Designing a minibinder against a histidine phosphatase family protein from Paracoccaceae

The site on this Paracoccaceae histidine phosphatase family protein posed a problem of mixed chemistry. Nonpolar side chains and glycine backbone lay among arginines and glutamates, so a binder had to cover greasy surface while accommodating charges of both signs. All structures and binding effects described here came from computational prediction, with none measured at the bench.

Target sequence: MIYLLRHGETEFNLQGRYQGWSDSPLTARGREQGLAYGRLLAAHIKATRIWTSPLPRALATAELIAKQLSGAGLQQDDRLREVSLGIWDGMTRQEIAVGWPGIRKAHPPRQWMFHAPEGERLTGLLSRLQSVLDEAAAEPEVILVSHGIAGRLLRGLHAGLPVPEALQLDAPQDVVFRLGPNRMIDRLG

The first lead was this 67-residue helical minibinder: MTREEVIKEAKKELDKPYKKGNTGYSKRAVYLLKLLSVEDRIKLREEMQKKYGKQFEKAVKLAEKND

Co-folded model of the target and the binder:
């Protein structure tokens, strides 16, 4: 059983800046979301392992969760990182539009992000996300703390969705997704 | 190149979309940006946006029209 969630709200989220492998602090609401995740998980699971993206916003969220889960082990896993957006890390949609006019229109929704200069390619991203998902599936219970694009793709891979459909999934910062047998996904909270 | 030298050269490249319509960034601009931290890139872009105020708004509108 896999419990997947997105890190709490950050300053870049409020500013409309894409983060990729860059980082910004959790907001006060983001910290509250981290604590709420922990309370929600404590009500539904036994002590388990937490695997988190090492990006500070995800690690900070995972640490808040771990405070609520007696006996939970916390470990970092690079495969859970957000997609690298390379040069676009830290840019707003408007800044990207100025620098690369027409880029969003040239591609299907949300697929333009995989064309960022110096960014991560979709095939490599899918490979590392599938790898962590396969390893996590061998655990009785594991919590995965990840990001918006990565989280959509993790759910898509689990459910057997094509990439375009996976990229249209929501990415809330206050919901835990339970990835269960037979490709099932349930929402907790 | 030092960080300060990169910033100086980047300023020459990053103002071009504001001056000649919305032609986007060149390969040289991308090269210079990748030598800077994300924080330096943000500061530099904010400096350019402040310098070009109304041109930034026009560039966004033009880019979104093509978007």
């Amino acid at each position: 059983m896999i419990y997947l969630l997105r890190h709490g709200e950050t300053e870049f989220n409020l500013q409309g800046r894409y983060q990729g492998w860059s980082d910004s602090p959790l907001t006060a609401r983001g910290r509250e979301q981290g604590l709420a995740y922990g309370r929600l998980l404590a009500a539904h699971i036994k002590a388990t392992r937490i695997w988190t993206s090492p990006l500070p916003r995800a690690l900070a969220t995972a640490e808040l969760i771990a405070k609520q889960l007696s006996g939970a082990g916390l470990q970092q896993d690079d495969r859970l990182r957000e997609v690298s957006l390379g040069i676009w890390d830290g840019m707003t949609r408007q800044e990207i539009a100025v620098g690369w006019p027409g880029i969003r229109k040239a591609h299907p929704p949300r697929q333009w992000m995989f064309h960022a200069p110096e960014g991560e390619r979709l095939t490599g991203l899918l490979s590392r996300l599938q790898s962590v998902l396969d390893e996590a599936a061998a655990e009785p219970e594991v919590i995965l703390v990840s990001h918006g694009i990565a989280g959509r793709l993790l759910r898509g891979l689990h459910a057997g969705l094509p990439v375009p459909e996976a990229l249209q999934l929501d990415a809330p910062q206050d919901v835990v997704f339970r990835l269960g047998p037979n490709r099932m996904i349930d929402r907790l909270g | 190149m030092t960080r300060e030298e990169v910033i100086k050269e980047a300023k020459k490249e990053l103002d071009k979309p504001y001056k000649k319509g919305n032609t986007g960034y060149s390969k040289r601009a991308v090269y210079l940006l990748k030598l800077l931290s994300v924080e330096d890139r943000i500061k530099l872009r904010e400096e350019m946006q402040k310098k070009y105020g109304k041109q930034f708004e026009k560039a966004v509108k033009l880019a979104e029209k093509n978007d």

Each design was made from the current lead and compared with it. Swap positions always refer to the binder.

The swap of I to E at position 42 was flagged for a possible large loss of predicted affinity. Binder I42, in the third helix, had rested against target F12, R17 and G90, and the variant could not be placed confidently. Burying a carboxylate on that patch probably cost more than the nearby arginine could repay.

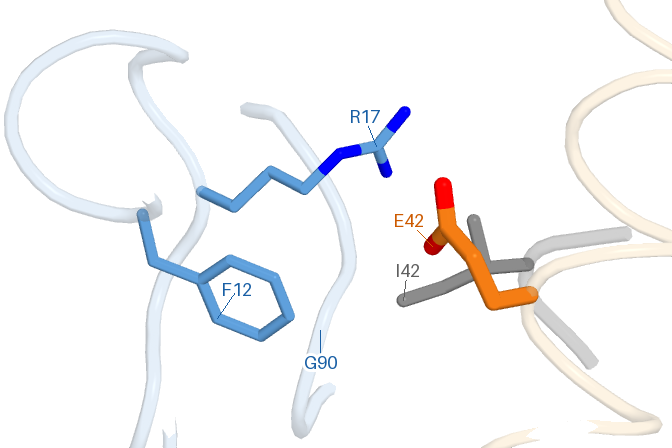
I to E at position 42, overlaid on the earlier pose near target F12, R17 and G90, with the old side chain gray, the new one orange and target residues blue. The close-ups each come from a single predicted structure, whose polar contacts are dashed; only those that persist from model to model count as bonds in the text.

With F to Q at position 56, predicted affinity seemed lower than the current lead's. The ring, also in the third helix, had leaned on target V98, whereas glutamine only grazed Q94, E95 and V98. Binder E46 also lost its salt bridge to target R17, and binder Q49 its hydrogen bond to target E95. The nonpolar bulk may have helped seat the helix.

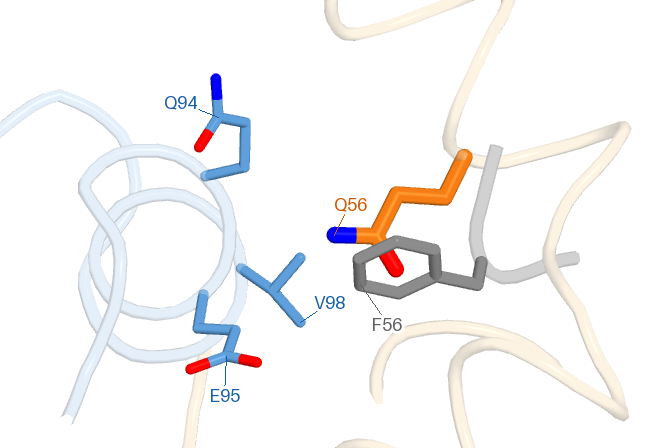
F to Q at position 56, with target Q94, E95 and V98.

As a result of Y to W at position 25 and V to M at position 30, predicted affinity fell sharply. Binder Y25, in a loop, had lain against target G99 and W100, with a main-chain hydrogen bond to G99. Binder V30, in the second helix, had skimmed target I87, W100 and P117. No reliable pose emerged. The larger side chains may have crowded the interface, but neither could be blamed alone.

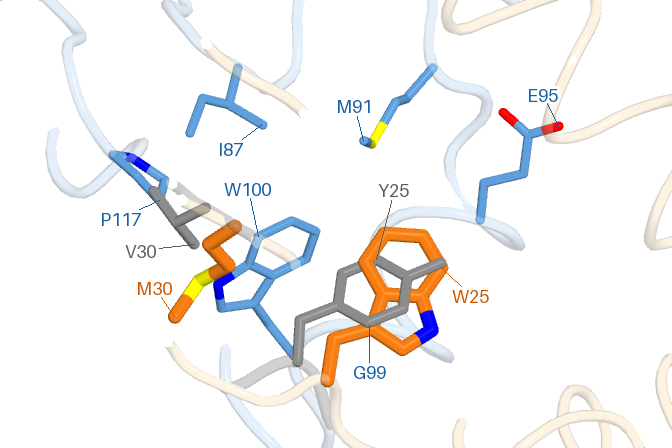
Y to W at position 25 and V to M at position 30, with target residues including I87, G99 and W100.

The next design combined K to R at position 34, R to L at position 45 and E to Y at position 46, which the model suggested greatly hindered recognition of the target. Binder R34 kept the lysine's contact with target I87 but lost E118. Binder R45 had hydrogen-bonded to the backbone of target G90 and paired with E95; in a shifted pose, leucine met G99 and W100 instead. Position 46 traded a salt bridge with target R17 for contact with V98. Losing these polar anchors together may have let the binder slide.

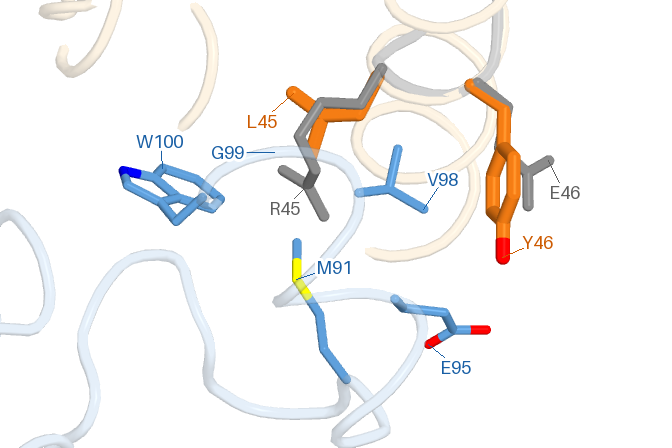
R to L at position 45 and E to Y at position 46, with the old binder overlaid on the new pose near target M91, E95, V98, G99 and W100.

For G to A at position 21, affinity was estimated to be higher than the current lead's. Neither residue at this loop position made steady contact with the target, and binder F56 lost its contact with target V98, so the contacts did not explain the gain. Alanine may have stiffened the loop. This design became the current lead.

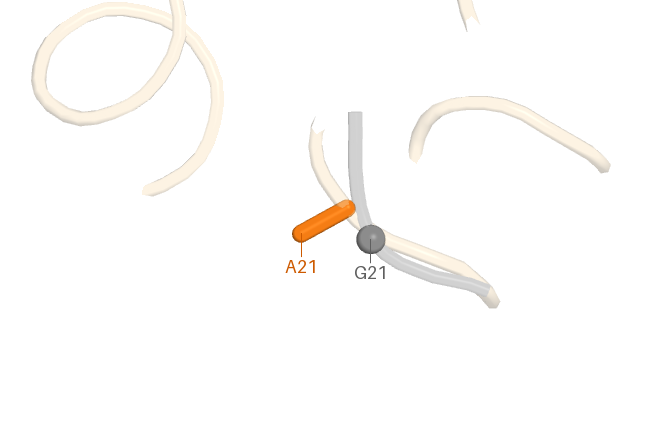
G to A at position 21, with no target residue close enough to draw.

What V to K at position 30, V to A at position 38 and N to M at position 66 did to predicted binding was weaken it severely. Binder V30 had sat against target I87, and binder V38 against target S22 and D89. Binder N66, ending the third helix, had only brushed target P101, G102 and K105. The variant had no dependable pose, perhaps because the valines had supplied close nonpolar packing.

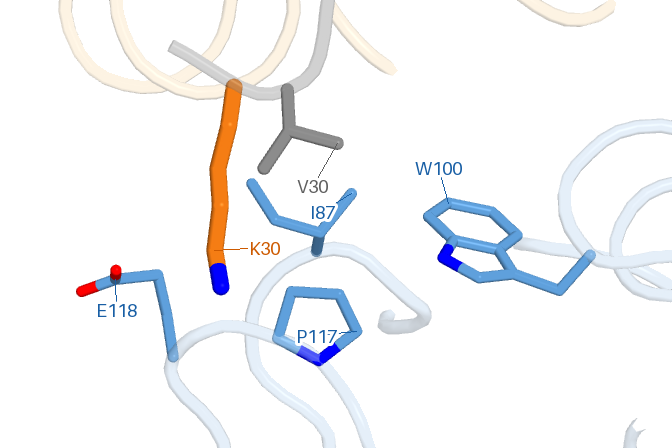
V to K at position 30, overlaid on the earlier pose near target I87, W100, P117 and E118.

Together, N to Q at position 22, R to L at position 45 and Q to E at position 49 were flagged for a possible gain in predicted affinity. Binder Q22 touched target P101 more lightly than asparagine had. Leucine kept the packing on target M91 and E95, giving up arginine's polar bonds but also its like-charge approach to target R17. Binder E49 replaced a hydrogen bond to target E95 with a like-charge approach of its own. Binder P17 and F56 gained contact with target V98. Better packing may have outweighed the lost bonds, though no swap was isolated. All three were carried forward, so L45 was not harmful in every setting.

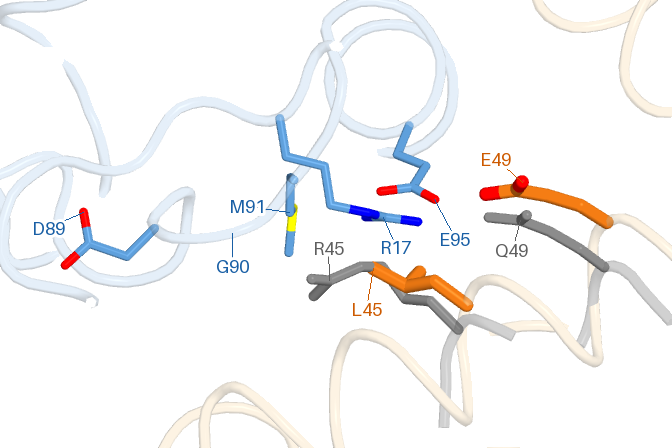
R to L at position 45 and Q to E at position 49, with target R17, D89, G90, M91 and E95.

With P to E at position 17, Y to F at position 25 and E to D at position 64, predicted affinity appeared lower than the current lead's. Binder F25 preserved tyrosine's contacts with target G99 and W100, and binder D64 kept the salt bridges to target R93 and R104. Binder E17, however, lost proline's contact with target V98, and binder L33 came off target I87. The missing proline was a plausible cause, though an unproven one.

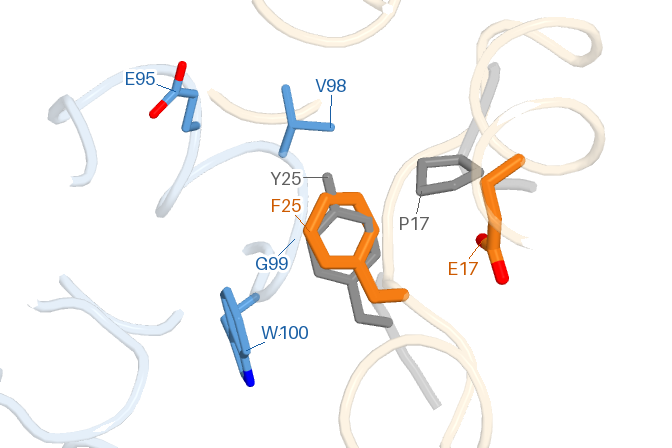
Y to F at position 25 and P to E at position 17, with target E95, V98, G99 and W100.

After N to K at position 66, predicted affinity held about steady. Both side chains merely brushed target K105, suggesting that this position was too peripheral for the added charge to matter. The swap was not kept.

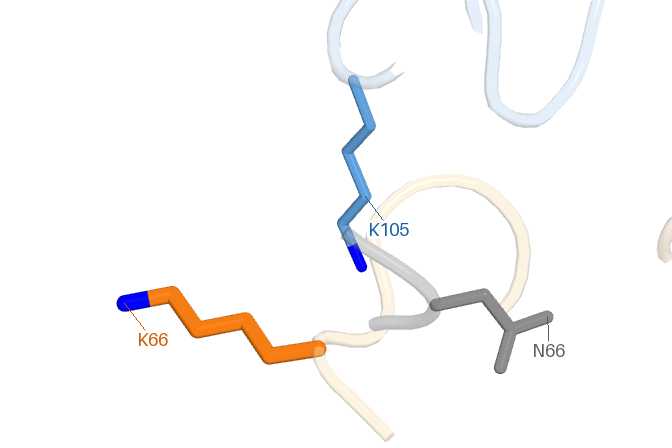
N to K at position 66, with target K105.

The model suggested that L to F at position 33 had little effect on recognition of the target. The ring kept leucine's contact with target I87 and also reached M91. Either nonpolar side chain apparently suited this second-helix position, and the current lead stayed.

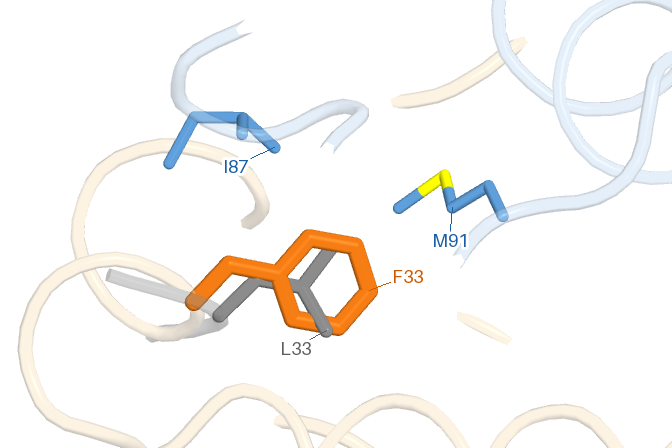
L to F at position 33, with target I87 and M91.

With V to K at position 30 and V to A at position 38, affinity was estimated to be far below the current lead's. Lysine lay against target W100, where valine had been in light contact, while alanine scarcely reached target S22 and D89. Binder L33 left target I87 and binder I42 left target R17, and new bonds elsewhere evidently did not compensate. The pair was thus damaging even without a swap at position 66, although the valines' separate roles remained unresolved.

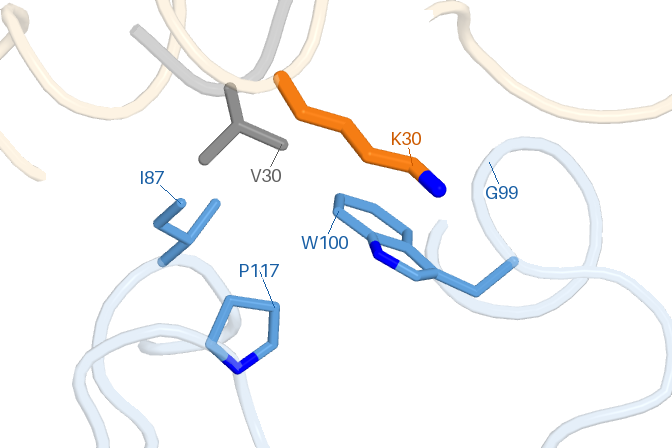
V to K at position 30, with target I87, G99, W100 and P117.

What Y to R at position 25 and L to F at position 45 did to predicted binding was improve it. Binder R25 still lay on target W100 and hydrogen-bonded to the backbone of G99, though no longer through its own main chain. Binder F45 added target W100 to leucine's contacts with M91 and E95. The pose shifted, and binder Y18 and Q22 gained hydrogen bonds to the backbone of target V98 and G102, respectively, while binder P17 left V98. Aromatic packing and a better-anchored loop may both have contributed. This design became the current lead.

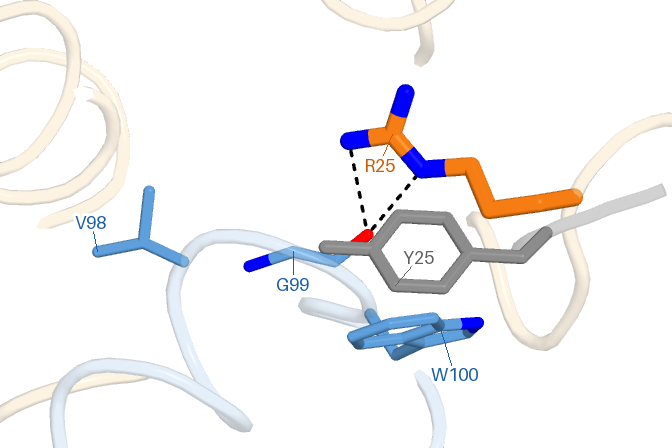
Y to R at position 25, with the old binder overlaid on the new pose near target V98, G99 and W100.

The swap of A to L at position 59 raised a flag for a possible steep drop in predicted affinity. Both residues packed against target P101, and binder D67 even gained a salt bridge to target R93. The contacts did not account for the loss, though leucine may have been too bulky for this face of the third helix.

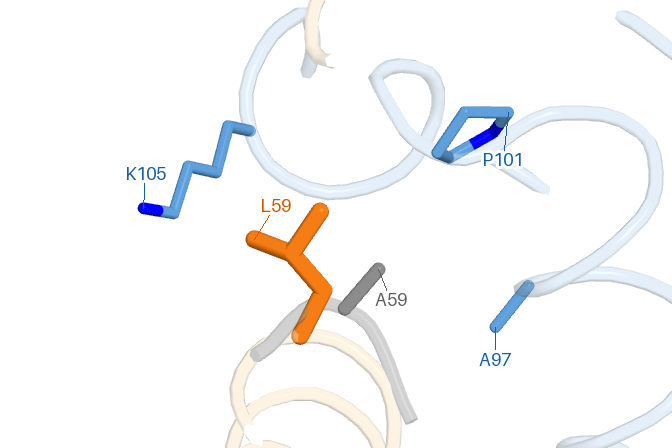
A to L at position 59, with target A97, P101 and K105.

With Y to F at position 52 and E to Q at position 64, predicted affinity seemed far lower than the current lead's. Either ring at position 52 only grazed target V98. Binder Q64 stayed against target Q94 but exchanged glutamate's hydrogen bond to it for a backbone bond with R93, and binder L62 lost target K105. Removing negative charge near the target's arginines may have hurt, but the missing hydroxyl could not be excluded.

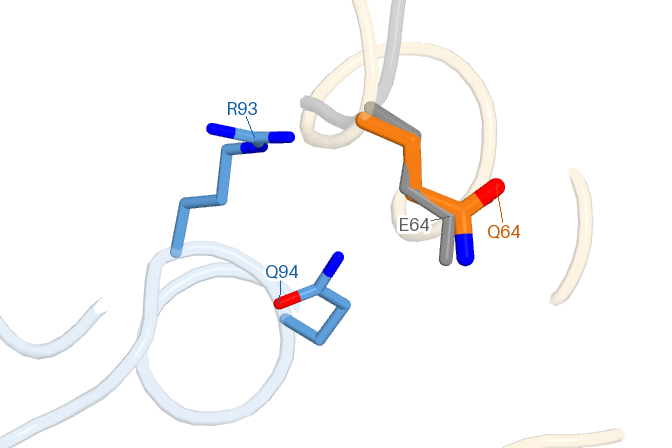
E to Q at position 64, with target R93 and Q94.

As a result of A to Q at position 63, predicted affinity decreased greatly. Alanine had nestled against target R93 and R104, whereas glutamine hardly reached R104, and neighbouring binder E64 lost its hold on target Q94. The longer side chain probably pushed this end of the helix away.

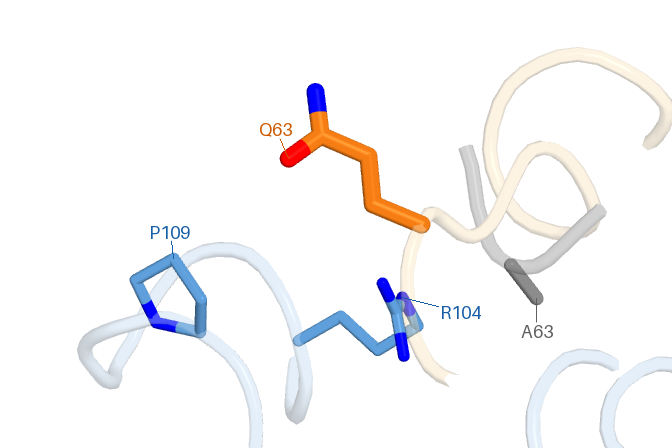
A to Q at position 63, with the old binder overlaid on the new pose near target R104 and P109.

For T to I at position 23 with I to Q at position 42, the model suggested badly impaired recognition of the target. Binder T23 had rested on target G102 and I103, and binder I42 on target G90. No trustworthy pose was found. This echoed the earlier polar swap at position 42, although the loop change might also have contributed.

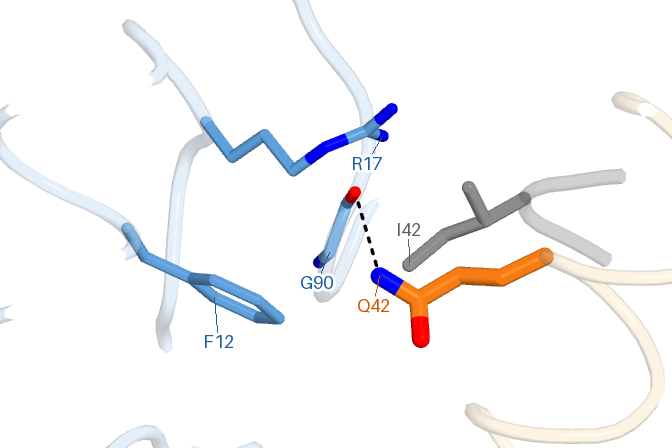
I to Q at position 42, with target F12, R17 and G90.

The best design overall carried A21, Q22, R25, F45 and E49. It had a confidently modelled interface and was predicted to bind far better than the starting design.

Final sequence: MTREEVIKEAKKELDKPYKKAQTGRSKRAVYLLKLLSVEDRIKLFEEMEKKYGKQFEKAVKLAEKND

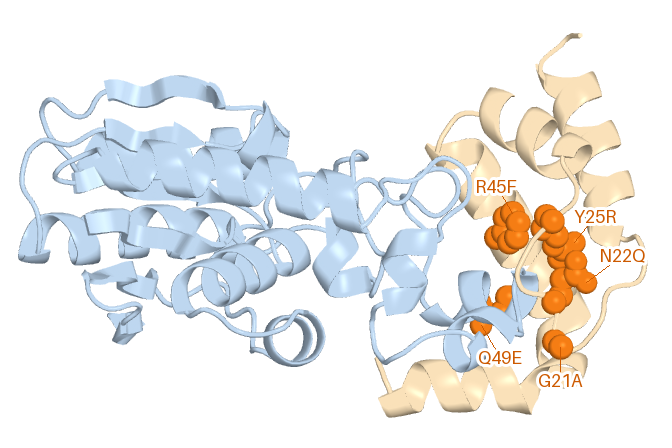
The final complex, with the target pale blue, the binder pale orange and side chains that differ from the start as orange spheres.

The predictions favored a nonpolar core on the binder: isoleucine at position 42 over target G90, leucine or phenylalanine at 33 against target I87, and phenylalanine at 56 near target V98 or P101. They also favored keeping the valines at 30 and 38. Phenylalanine at 45 and arginine at 25, supported only as a pair, both met target W100, while the loop, with alanine at 21, hydrogen-bonded to the target's backbone from V98 to G102.

Toward the end of the third helix, the predictions favored small alanines at binder positions 59 and 63, and were consistent with keeping acidic residues at 64 and 67, near target R93, Q94 and R104. Position 66 tolerated lysine. They argued against polar side chains at 42 and 56, added bulk at 59 and 63, and replacing both valines with lysine and alanine.